Engineer: The target is a bacterial acylphosphatase, and the binder is a nanobody. The site in question covers a helix and the strands beside it.

Target sequence: MIRKHIIFSGRVQGVGFRYTSCYFAQSLGLTGWVKNLWDGDVEMEVQGDPKSVARLVERLHEGRFIRIEHMETEEIPVIKEGSFREIY

Starting nanobody: EVQLVESGGGLVQPGGSLRLSCAASGRTISTIDMAWYRQAPGKGRELVAGITIRGSTDYADSVKGRFTISRDNAKNTLYLQMNSLRPEDTAVYYCAARFLDFGFKYLLDSDIFKYWGQGTLVTVSS

Computed backbone of the complex, before any changes:
């Protein structure tokens, strides 16, 4: 069980990123949240099994209109959490 | 999609050196964790060396001090410099990649790596 904080940069807003994140995170049993930042980046915290976290990020790279050019990542403490959602 | 193509394998005498290359396409290597694995006949794949998105490196104990992992972001290529080669280094060497920086504690878990090359054979013959 791991928790990651990730800032995604590139063509990541207005391309279905948050929707795709929620869809696959829920299907993979991951918890956390995803948020558009005012500077055009996307911020995420994601928690779950390491292999499932990897699969989520792989699916995001495979998104038809998504282009992730940079990821700034940090491992953070696991918390009690039951869902994956968009936040604002 | 990431594609990986290894090259540089061959036959070498004990004590010799080889440099393996892994040409990556589809993504820049500065955005992915990468590793070299090897598989001897009849054995499972084992980690040789890894390099994280941040450029931190780690090595299997059996190759520390002899092998060096590096990358050239301009050429989008991962390297493995292998010095002081031994017969037990004989294996097919594979390049592997994944999109998330998991840090060193997960480099041993080959299941997290999605993308693999076809392999290049290194034979160290006495």
């Amino acid at each position: 069980m791991i928790r990651k904080h990730i800032i995604f940069s590139g063509r990541v807003q207005g391309v279905g990123f948050r929707y795709t994140s929620c869809y696959f995170a829920q299907s993979l049993g991951l918890t956390g949240w995803v948020k558009n930042l005012w500077d055009g980046d996307v911020e995420m915290e994601v928690q779950g099994d390491p292999k499932s976290v990897a699969r989520l990020v792989e699916r995001l790279h495979e998104g038809r209109f998504i282009r992730i050019e940079h990821m700034e990542t940090e491992e953070i403490p696991v918390i009690k959490e039951g869902s994956f959602r968009e936040i604002y | 999609e990431v594609q990986l193509v290894e090259s540089g394998g061959g036959l070498v005498q004990p004590g010799g050196s080889l440099r393996l290359s892994c040409a990556a396409s589809g993504r820049t290597i500065s955005t992915i964790d990468m590793a070299w694995y090897r598989q001897a006949p009849g054995k499972g794949r084992e980690l040789v060396a890894g390099i994280t998105i941040r450029g931190s490196t780690d090595y299997a104990d059996s190759v520390k001090g002899r092998f060096t992992i590096s990358r050239d972001n301009a050429k989008n290529t991962l390297y493995l410099q292998m010095n002081s080669l031994r017969p037990e280094d004989t294996a097919v060497y594979y390049c592997a990649a994944r999109f998330l920086d998991f840090g060193f504690k997960y480099l041993l878990d080959s299941d997290i790596f999605k993308y693999w090359g076809q392999g290049t054979l290194v034979t160290v013959s006495s």

Analyst: Every structure and outcome here is computed, and none is measured. Numbering runs sequentially along each chain, with no antibody scheme, and all mutations are in the binder. The starting design has no reliable placement on the target.

Engineer: Quick check on F99Y/L108G: predicted gain, loss, or wash?

Analyst: Gain, and this mutant becomes the current lead. Both mutations lie in CDR3, the third binding loop. The binder now settles into place, with its Tyr99 against target Glu58 and His61, while its Gly108 makes no lasting contact. Tyrosine adds a hydroxyl that may suit those polar neighbors, but this mutant cannot apportion the credit.

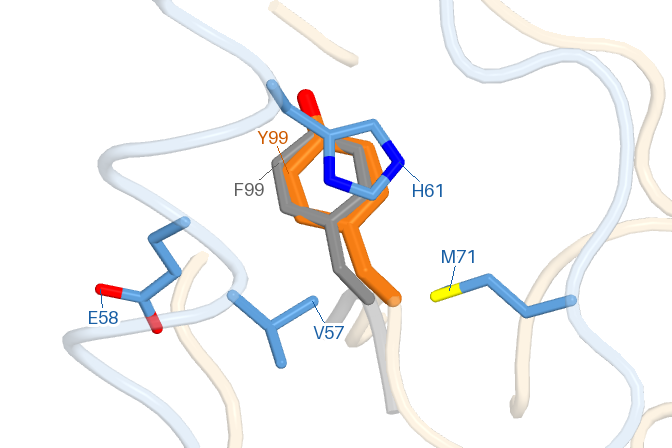
F99Y, with the old side chain gray, the new one orange, and target Val57, Glu58, His61 and Met71 blue. These views use one predicted model apiece and draw its polar contacts as dashes; the description keeps to bonds found in a majority of the models.

Engineer: Pick the word for the predicted binding of R27K/D111I/K114Y: stronger or weaker?

Analyst: Much weaker, with no dependable pose. In the current lead, CDR1's Arg27 hydrogen-bonds to target His61 and the Ile68 backbone. In CDR3, Asp111 rests against target Lys51, and Lys114 forms salt bridges with target Glu58 and Glu62. Removing those complementary CDR3 charges probably contributes.

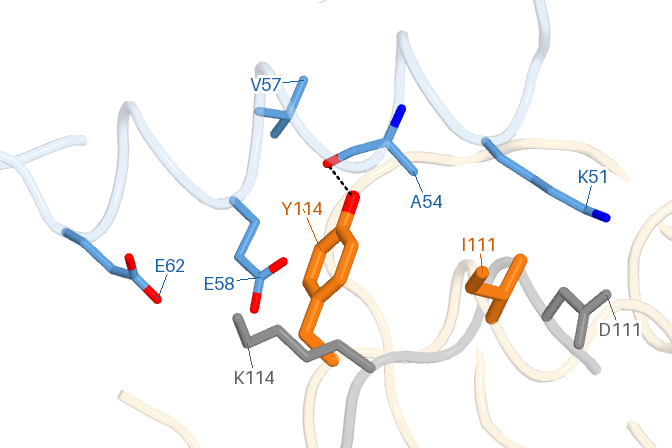
K114Y and D111I with target Lys51, Glu58 and Glu62.

Engineer: Can T52N/Y99F/K114N be regarded as beneficial?

Analyst: No, it is predicted to be highly detrimental. Thr52 in CDR2 has no steady contact to lose, but the other mutations remove the hydroxyl and the positive charge facing target Glu58. Either loss might explain why the placement becomes uncertain.

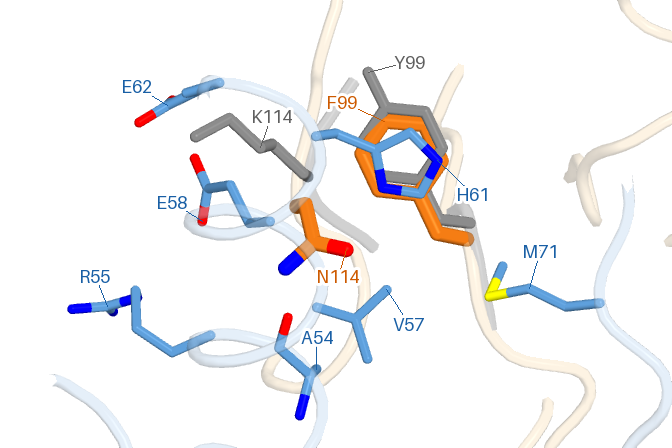
Y99F and K114N with target Glu58, His61 and Glu62.

Engineer: Is G103D deleterious to binding?

Analyst: No, it is predicted to be neutral, so the current lead stays. Gly103 in CDR3 has no regular partner, whereas the aspartate grazes target Glu75. Binder Lys105 loses its salt bridge to that glutamate, apparently at little net cost.

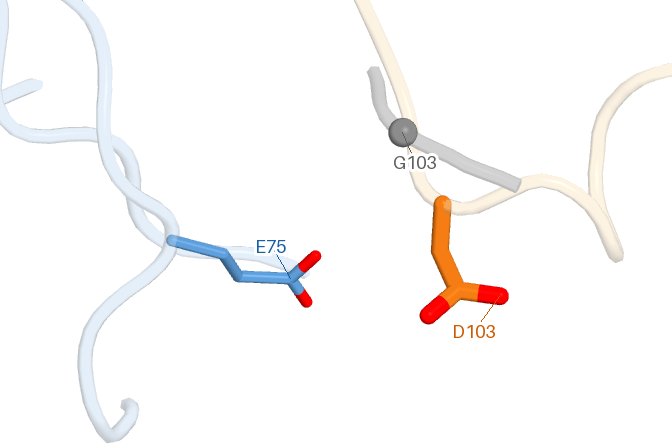
G103D with target Glu75.

Engineer: Would you expect Y106I to loosen the binder's hold?

Analyst: Yes, the modelled hold loosens greatly. Tyr106 in CDR3 lies against target Ile2 and Pro50, and with isoleucine no clear pose emerges. Being hydrophobic seems insufficient here; the shape of the ring or its hydroxyl may matter.

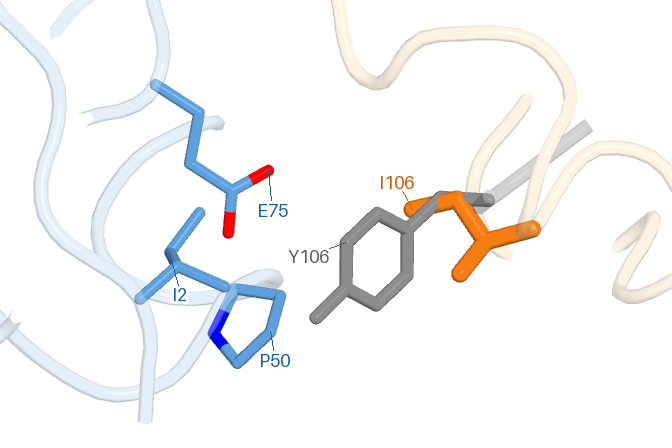
Y106I with target Ile2, Pro50 and Glu75.

Engineer: Would I53S/L100F be a stronger or a weaker candidate?

Analyst: Weaker, the predictions suggest, and its placement is doubtful. Ile53 in CDR2 makes no sustained contact, while Leu100 in CDR3 nestles against target Val57 and Thr73. Phenylalanine may be too bulky there, though I53S could also contribute.

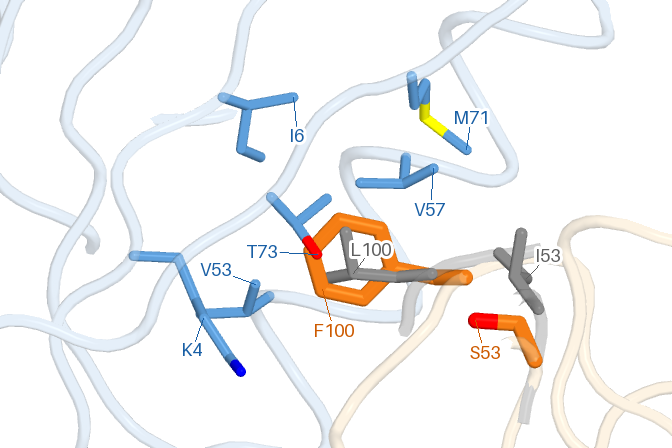
L100F and I53S with target Val53, Val57 and Thr73.

Engineer: Quick check on R98N/F113L: gain, loss, or wash?

Analyst: A large predicted loss, with no settled pose. Neither CDR3 residue steadily touches the target in the current lead, so the contacts don't explain it.

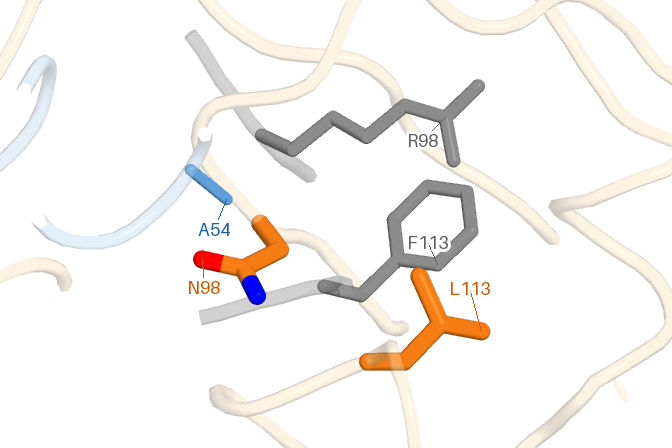
R98N and F113L with target Ala54.

Engineer: Pick the word for Y99F alone: stronger or weaker?

Analyst: Weaker, as modelled. Binder Tyr99 sits against target Glu58 and His61, and removing only its hydroxyl leaves the placement unresolved. That isolates a contribution from tyrosine and shows that binder Gly108 is not enough by itself.

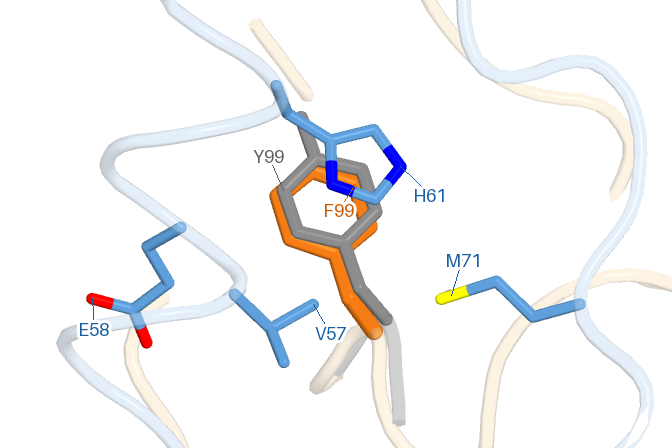
Y99F with target Val57, Glu58, His61 and Met71.

Engineer: Can Y99N/L100F be regarded as beneficial?

Analyst: No, it is computed to be very detrimental, and the pose is lost. Asparagine is polar but lacks the ring that meets target Glu58 and His61, while phenylalanine may again crowd target Val57 and Thr73.

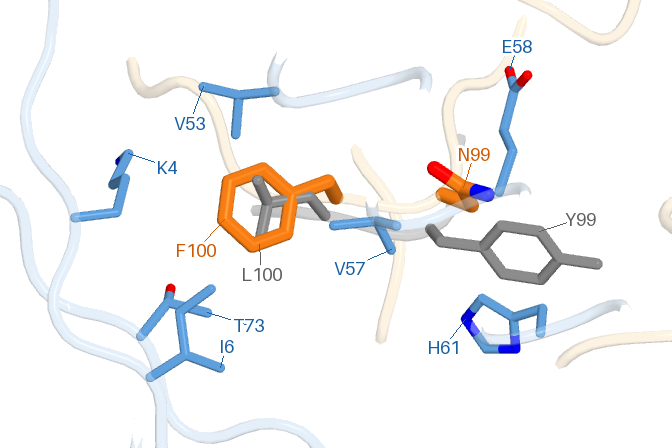
Y99N and L100F with target Val57, Glu58, His61 and Thr73.

Engineer: Is I32L/R98N/G103D deleterious?

Analyst: No, it is predicted to be advantageous, and all three mutations join the current lead. Position 32 in CDR1 and positions 98 and 103 in CDR3 make no steady target contact before or after. Binder Arg27 even loses its hydrogen bond to the target's Ile68 backbone, and binder Lys105 its salt bridge to target Glu75. The contacts leave this gain unexplained.

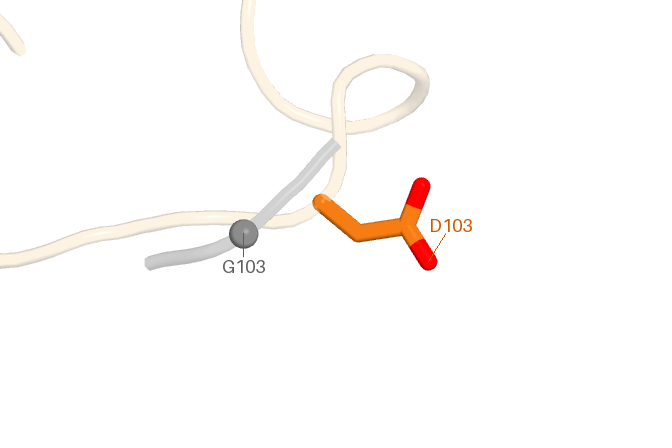
G103D, with the old binder laid onto the new pose and no target residue near enough to draw.

Engineer: Would you expect F113L alone to loosen the hold?

Analyst: Yes, it is predicted to loosen sharply. Binder Phe113 only brushes target Arg55, yet leucine leaves no convincing pose. So slight a contact hardly explains that; the ring may instead support the shape of CDR3. This also makes F113L the likelier culprit in R98N/F113L.

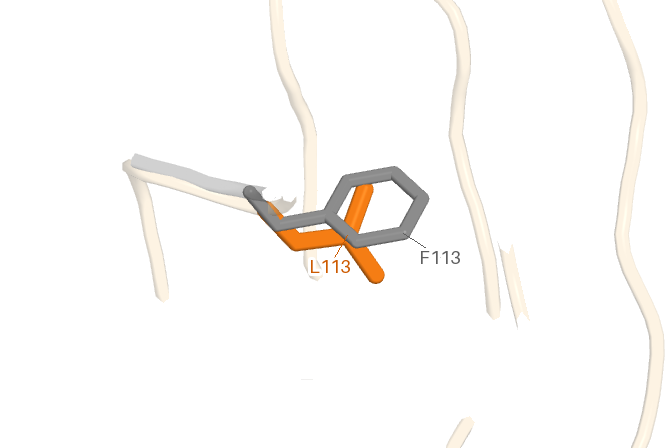
F113L, with no target residue near enough to draw.

Engineer: Would Y106E be a stronger or a weaker candidate?

Analyst: Far weaker in the predictions, with no reliable placement. A negative charge replaces the ring lying on the target's nonpolar Ile2 and Pro50. Nearby target Glu75 may repel it, but uncharged isoleucine also fares badly, so losing tyrosine is the common thread.

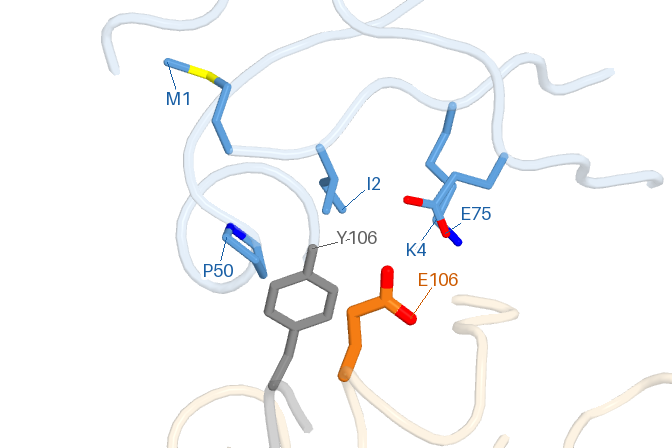
Y106E with target Ile2, Lys4, Pro50 and Glu75.

Engineer: Quick check on L100I/Y106L: gain, loss, or wash?

Analyst: A heavy predicted loss, and the pose becomes uncertain. Leucine at 106 removes the ring from target Ile2 and Pro50. Isoleucine at 100 branches closer to the backbone and may fit target Val57 and Thr73 less well, but its own effect is not isolated.

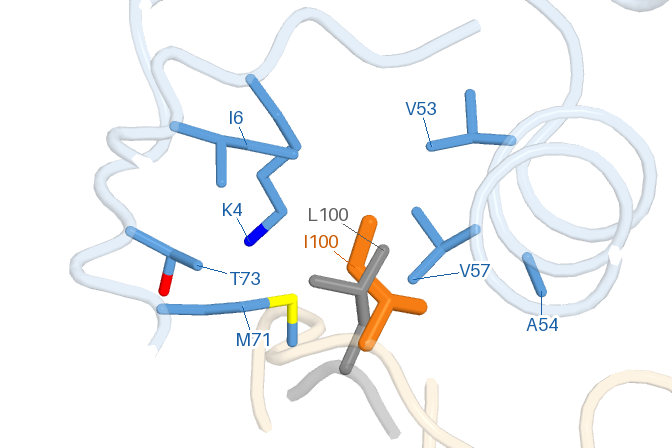
L100I with target Val53, Val57 and Thr73.

Engineer: Pick the word for R54E/Y99S/Y106W: stronger or weaker?

Analyst: Much weaker, as computed, with no clear placement. CDR2's Arg54, which skims target Thr73, has its charge reversed. Serine removes the ring against target Glu58 and His61, and tryptophan enlarges the one against target Ile2 and Pro50. With these changes combined, tryptophan cannot be judged separately.

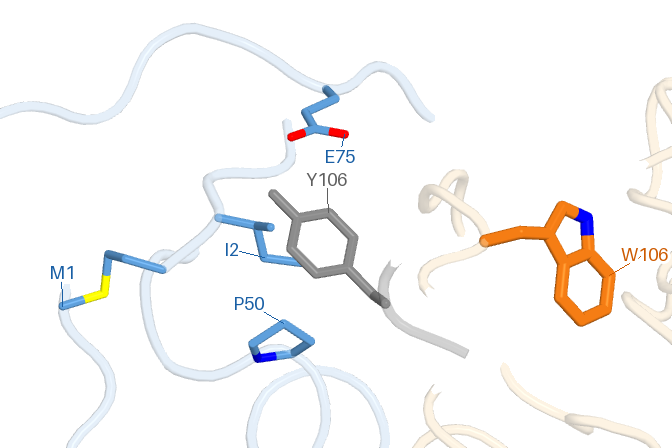
Y106W, with the mutant laid onto the earlier design's pose, beside target Ile2, Pro50 and Glu75.

Engineer: Can R27L/Y99L/F113H be regarded as beneficial?

Analyst: No, it is predicted to be severely detrimental. Binder Arg27 now only grazes target His61 and Ile68, but the mutant also gives up Tyr99 against target Glu58 and His61, and Phe113 near target Arg55. Both aromatic positions are sensitive to single mutations, so either could account for the unsettled pose.

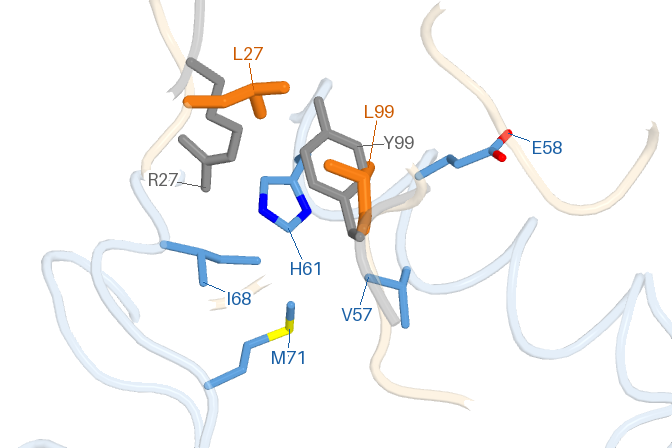
Y99L and R27L with target Glu58, His61 and Ile68.

Engineer: Would you expect Y99W/Y115R to loosen the hold?

Analyst: Yes, the modelled hold loosens greatly, and no trustworthy pose remains. Tryptophan is larger than tyrosine and lacks its hydroxyl, so it may suit target Glu58 and His61 poorly. Tyr115 in CDR3 hydrogen-bonds to target Glu62; arginine offers a complementary charge, but that does not rescue this pair.

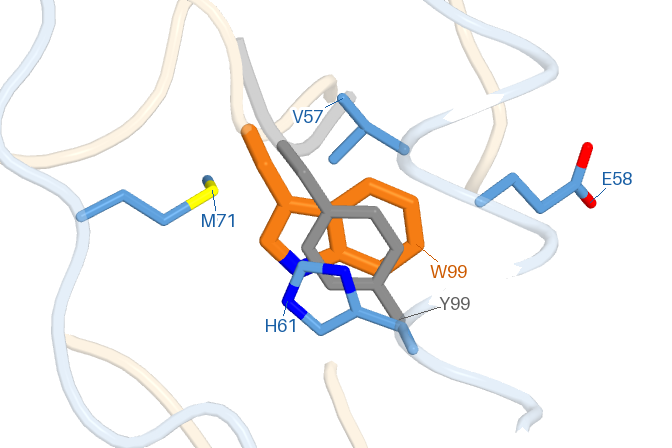
Y99W with target Val57, Glu58, His61 and Met71.

Engineer: Would L100F/Y106R/I112P be a stronger or a weaker candidate?

Analyst: Far weaker by prediction, with its placement in doubt. Besides altering the packing at binder positions 100 and 106, it replaces CDR3's Ile112, which leans on target Pro50 and Lys51 and hydrogen-bonds through its backbone to target Arg55. Proline restricts the backbone and could distort that stretch.

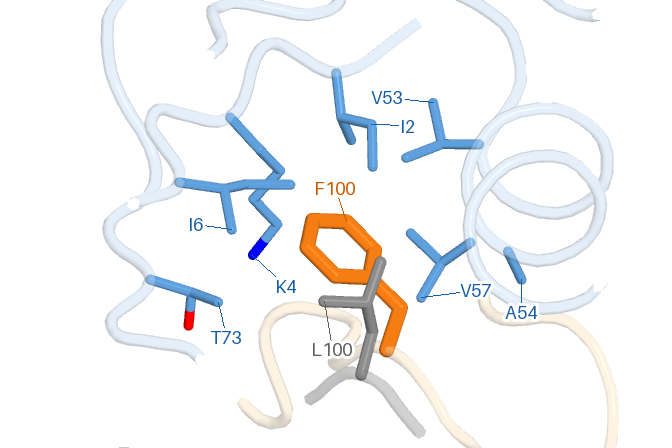
L100F with target Val53, Ala54, Val57 and Thr73.

Engineer: And Y99F/L100Y, a stronger or a weaker candidate?

Analyst: Much weaker, the predictions suggest, with no definite pose. The hydroxyl near target Glu58 and His61 goes, and a bulky ring replaces leucine against target Val57 and Thr73. The drop exceeds that of Y99F alone, hinting that L100Y adds harm, although the two mutants start from different leads.

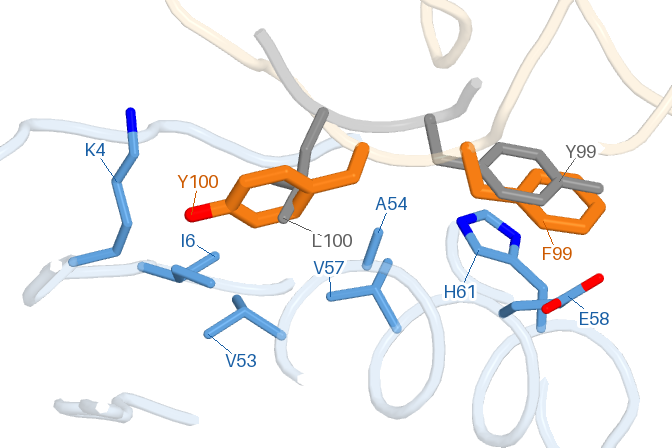
L100Y and Y99F with target Val53, Val57, Glu58 and His61.

Engineer: Quick check on D33V: gain, loss, or wash?

Analyst: A large predicted gain, making this the current lead. Neither aspartate nor valine at this CDR1 position steadily touches the target. The new contacts appear in CDR3: binder Asn98 now rests against target Glu58 and hydrogen-bonds to it, and binder Leu100 reaches target Val53. Replacing a charge with a small hydrophobic side chain may help that loop seat itself.

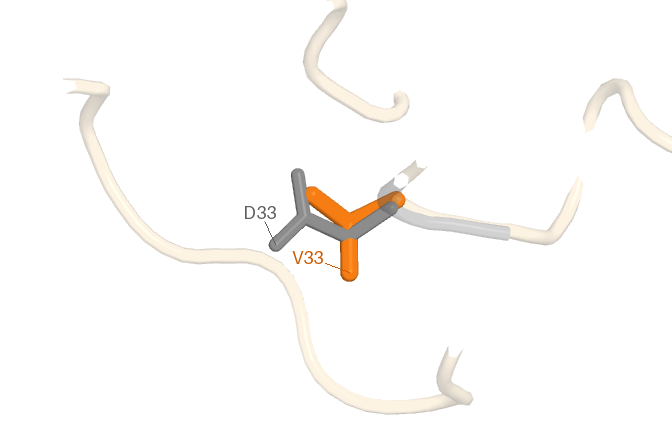
D33V, with no target residue near enough to draw.

Engineer: Which design comes out best overall?

Analyst: The one carrying I32L/D33V/R98N/F99Y/G103D/L108G. It is predicted to bind far better than the start, with a confidently modelled interface.

Final nanobody: EVQLVESGGGLVQPGGSLRLSCAASGRTISTLVMAWYRQAPGKGRELVAGITIRGSTDYADSVKGRFTISRDNAKNTLYLQMNSLRPEDTAVYYCAANYLDFDFKYLGDSDIFKYWGQGTLVTVSS

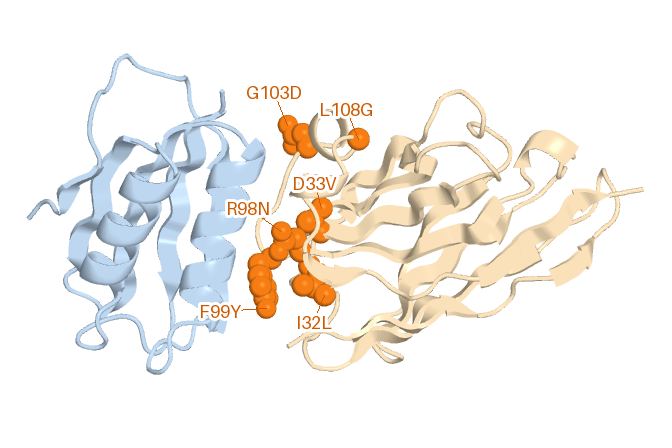
The whole final complex, with the target pale blue, the binder pale orange, and side chains that differ from the start as orange spheres.

Engineer: So what does this target want from a binder?

Analyst: The predictions favor an interface carried by CDR3, with a hydrophobic center. Binder Leu100 meets target Val53 and Val57, and binder Phe102, never varied, covers target Ile2, Lys4, Pro50 and Ala54. Single mutations support two binder tyrosines: Tyr99 against target Glu58 and His61, and Tyr106 on target Ile2 and Pro50, with a hydrogen bond to target Glu75.

Around that center, they favor complementary polar groups. Binder Lys114 forms a salt bridge with target Glu62, and binder Asp109 with target Lys51, which binder Asp111 and Ile112 also touch. Binder Asn98 hydrogen-bonds to target Glu58, and binder Arg54 to the backbone of target Thr73. None of these is varied alone, so their individual worth is less certain.

Behind the contacts, the predictions favor valine over aspartate at binder position 33 and phenylalanine over leucine at 113, so residues with little or no target contact still deserve attention. They argue against replacing Tyr99 or Tyr106 and, from combined mutants only, against putting an aromatic ring at 100 or stripping the charges from 111 and 114.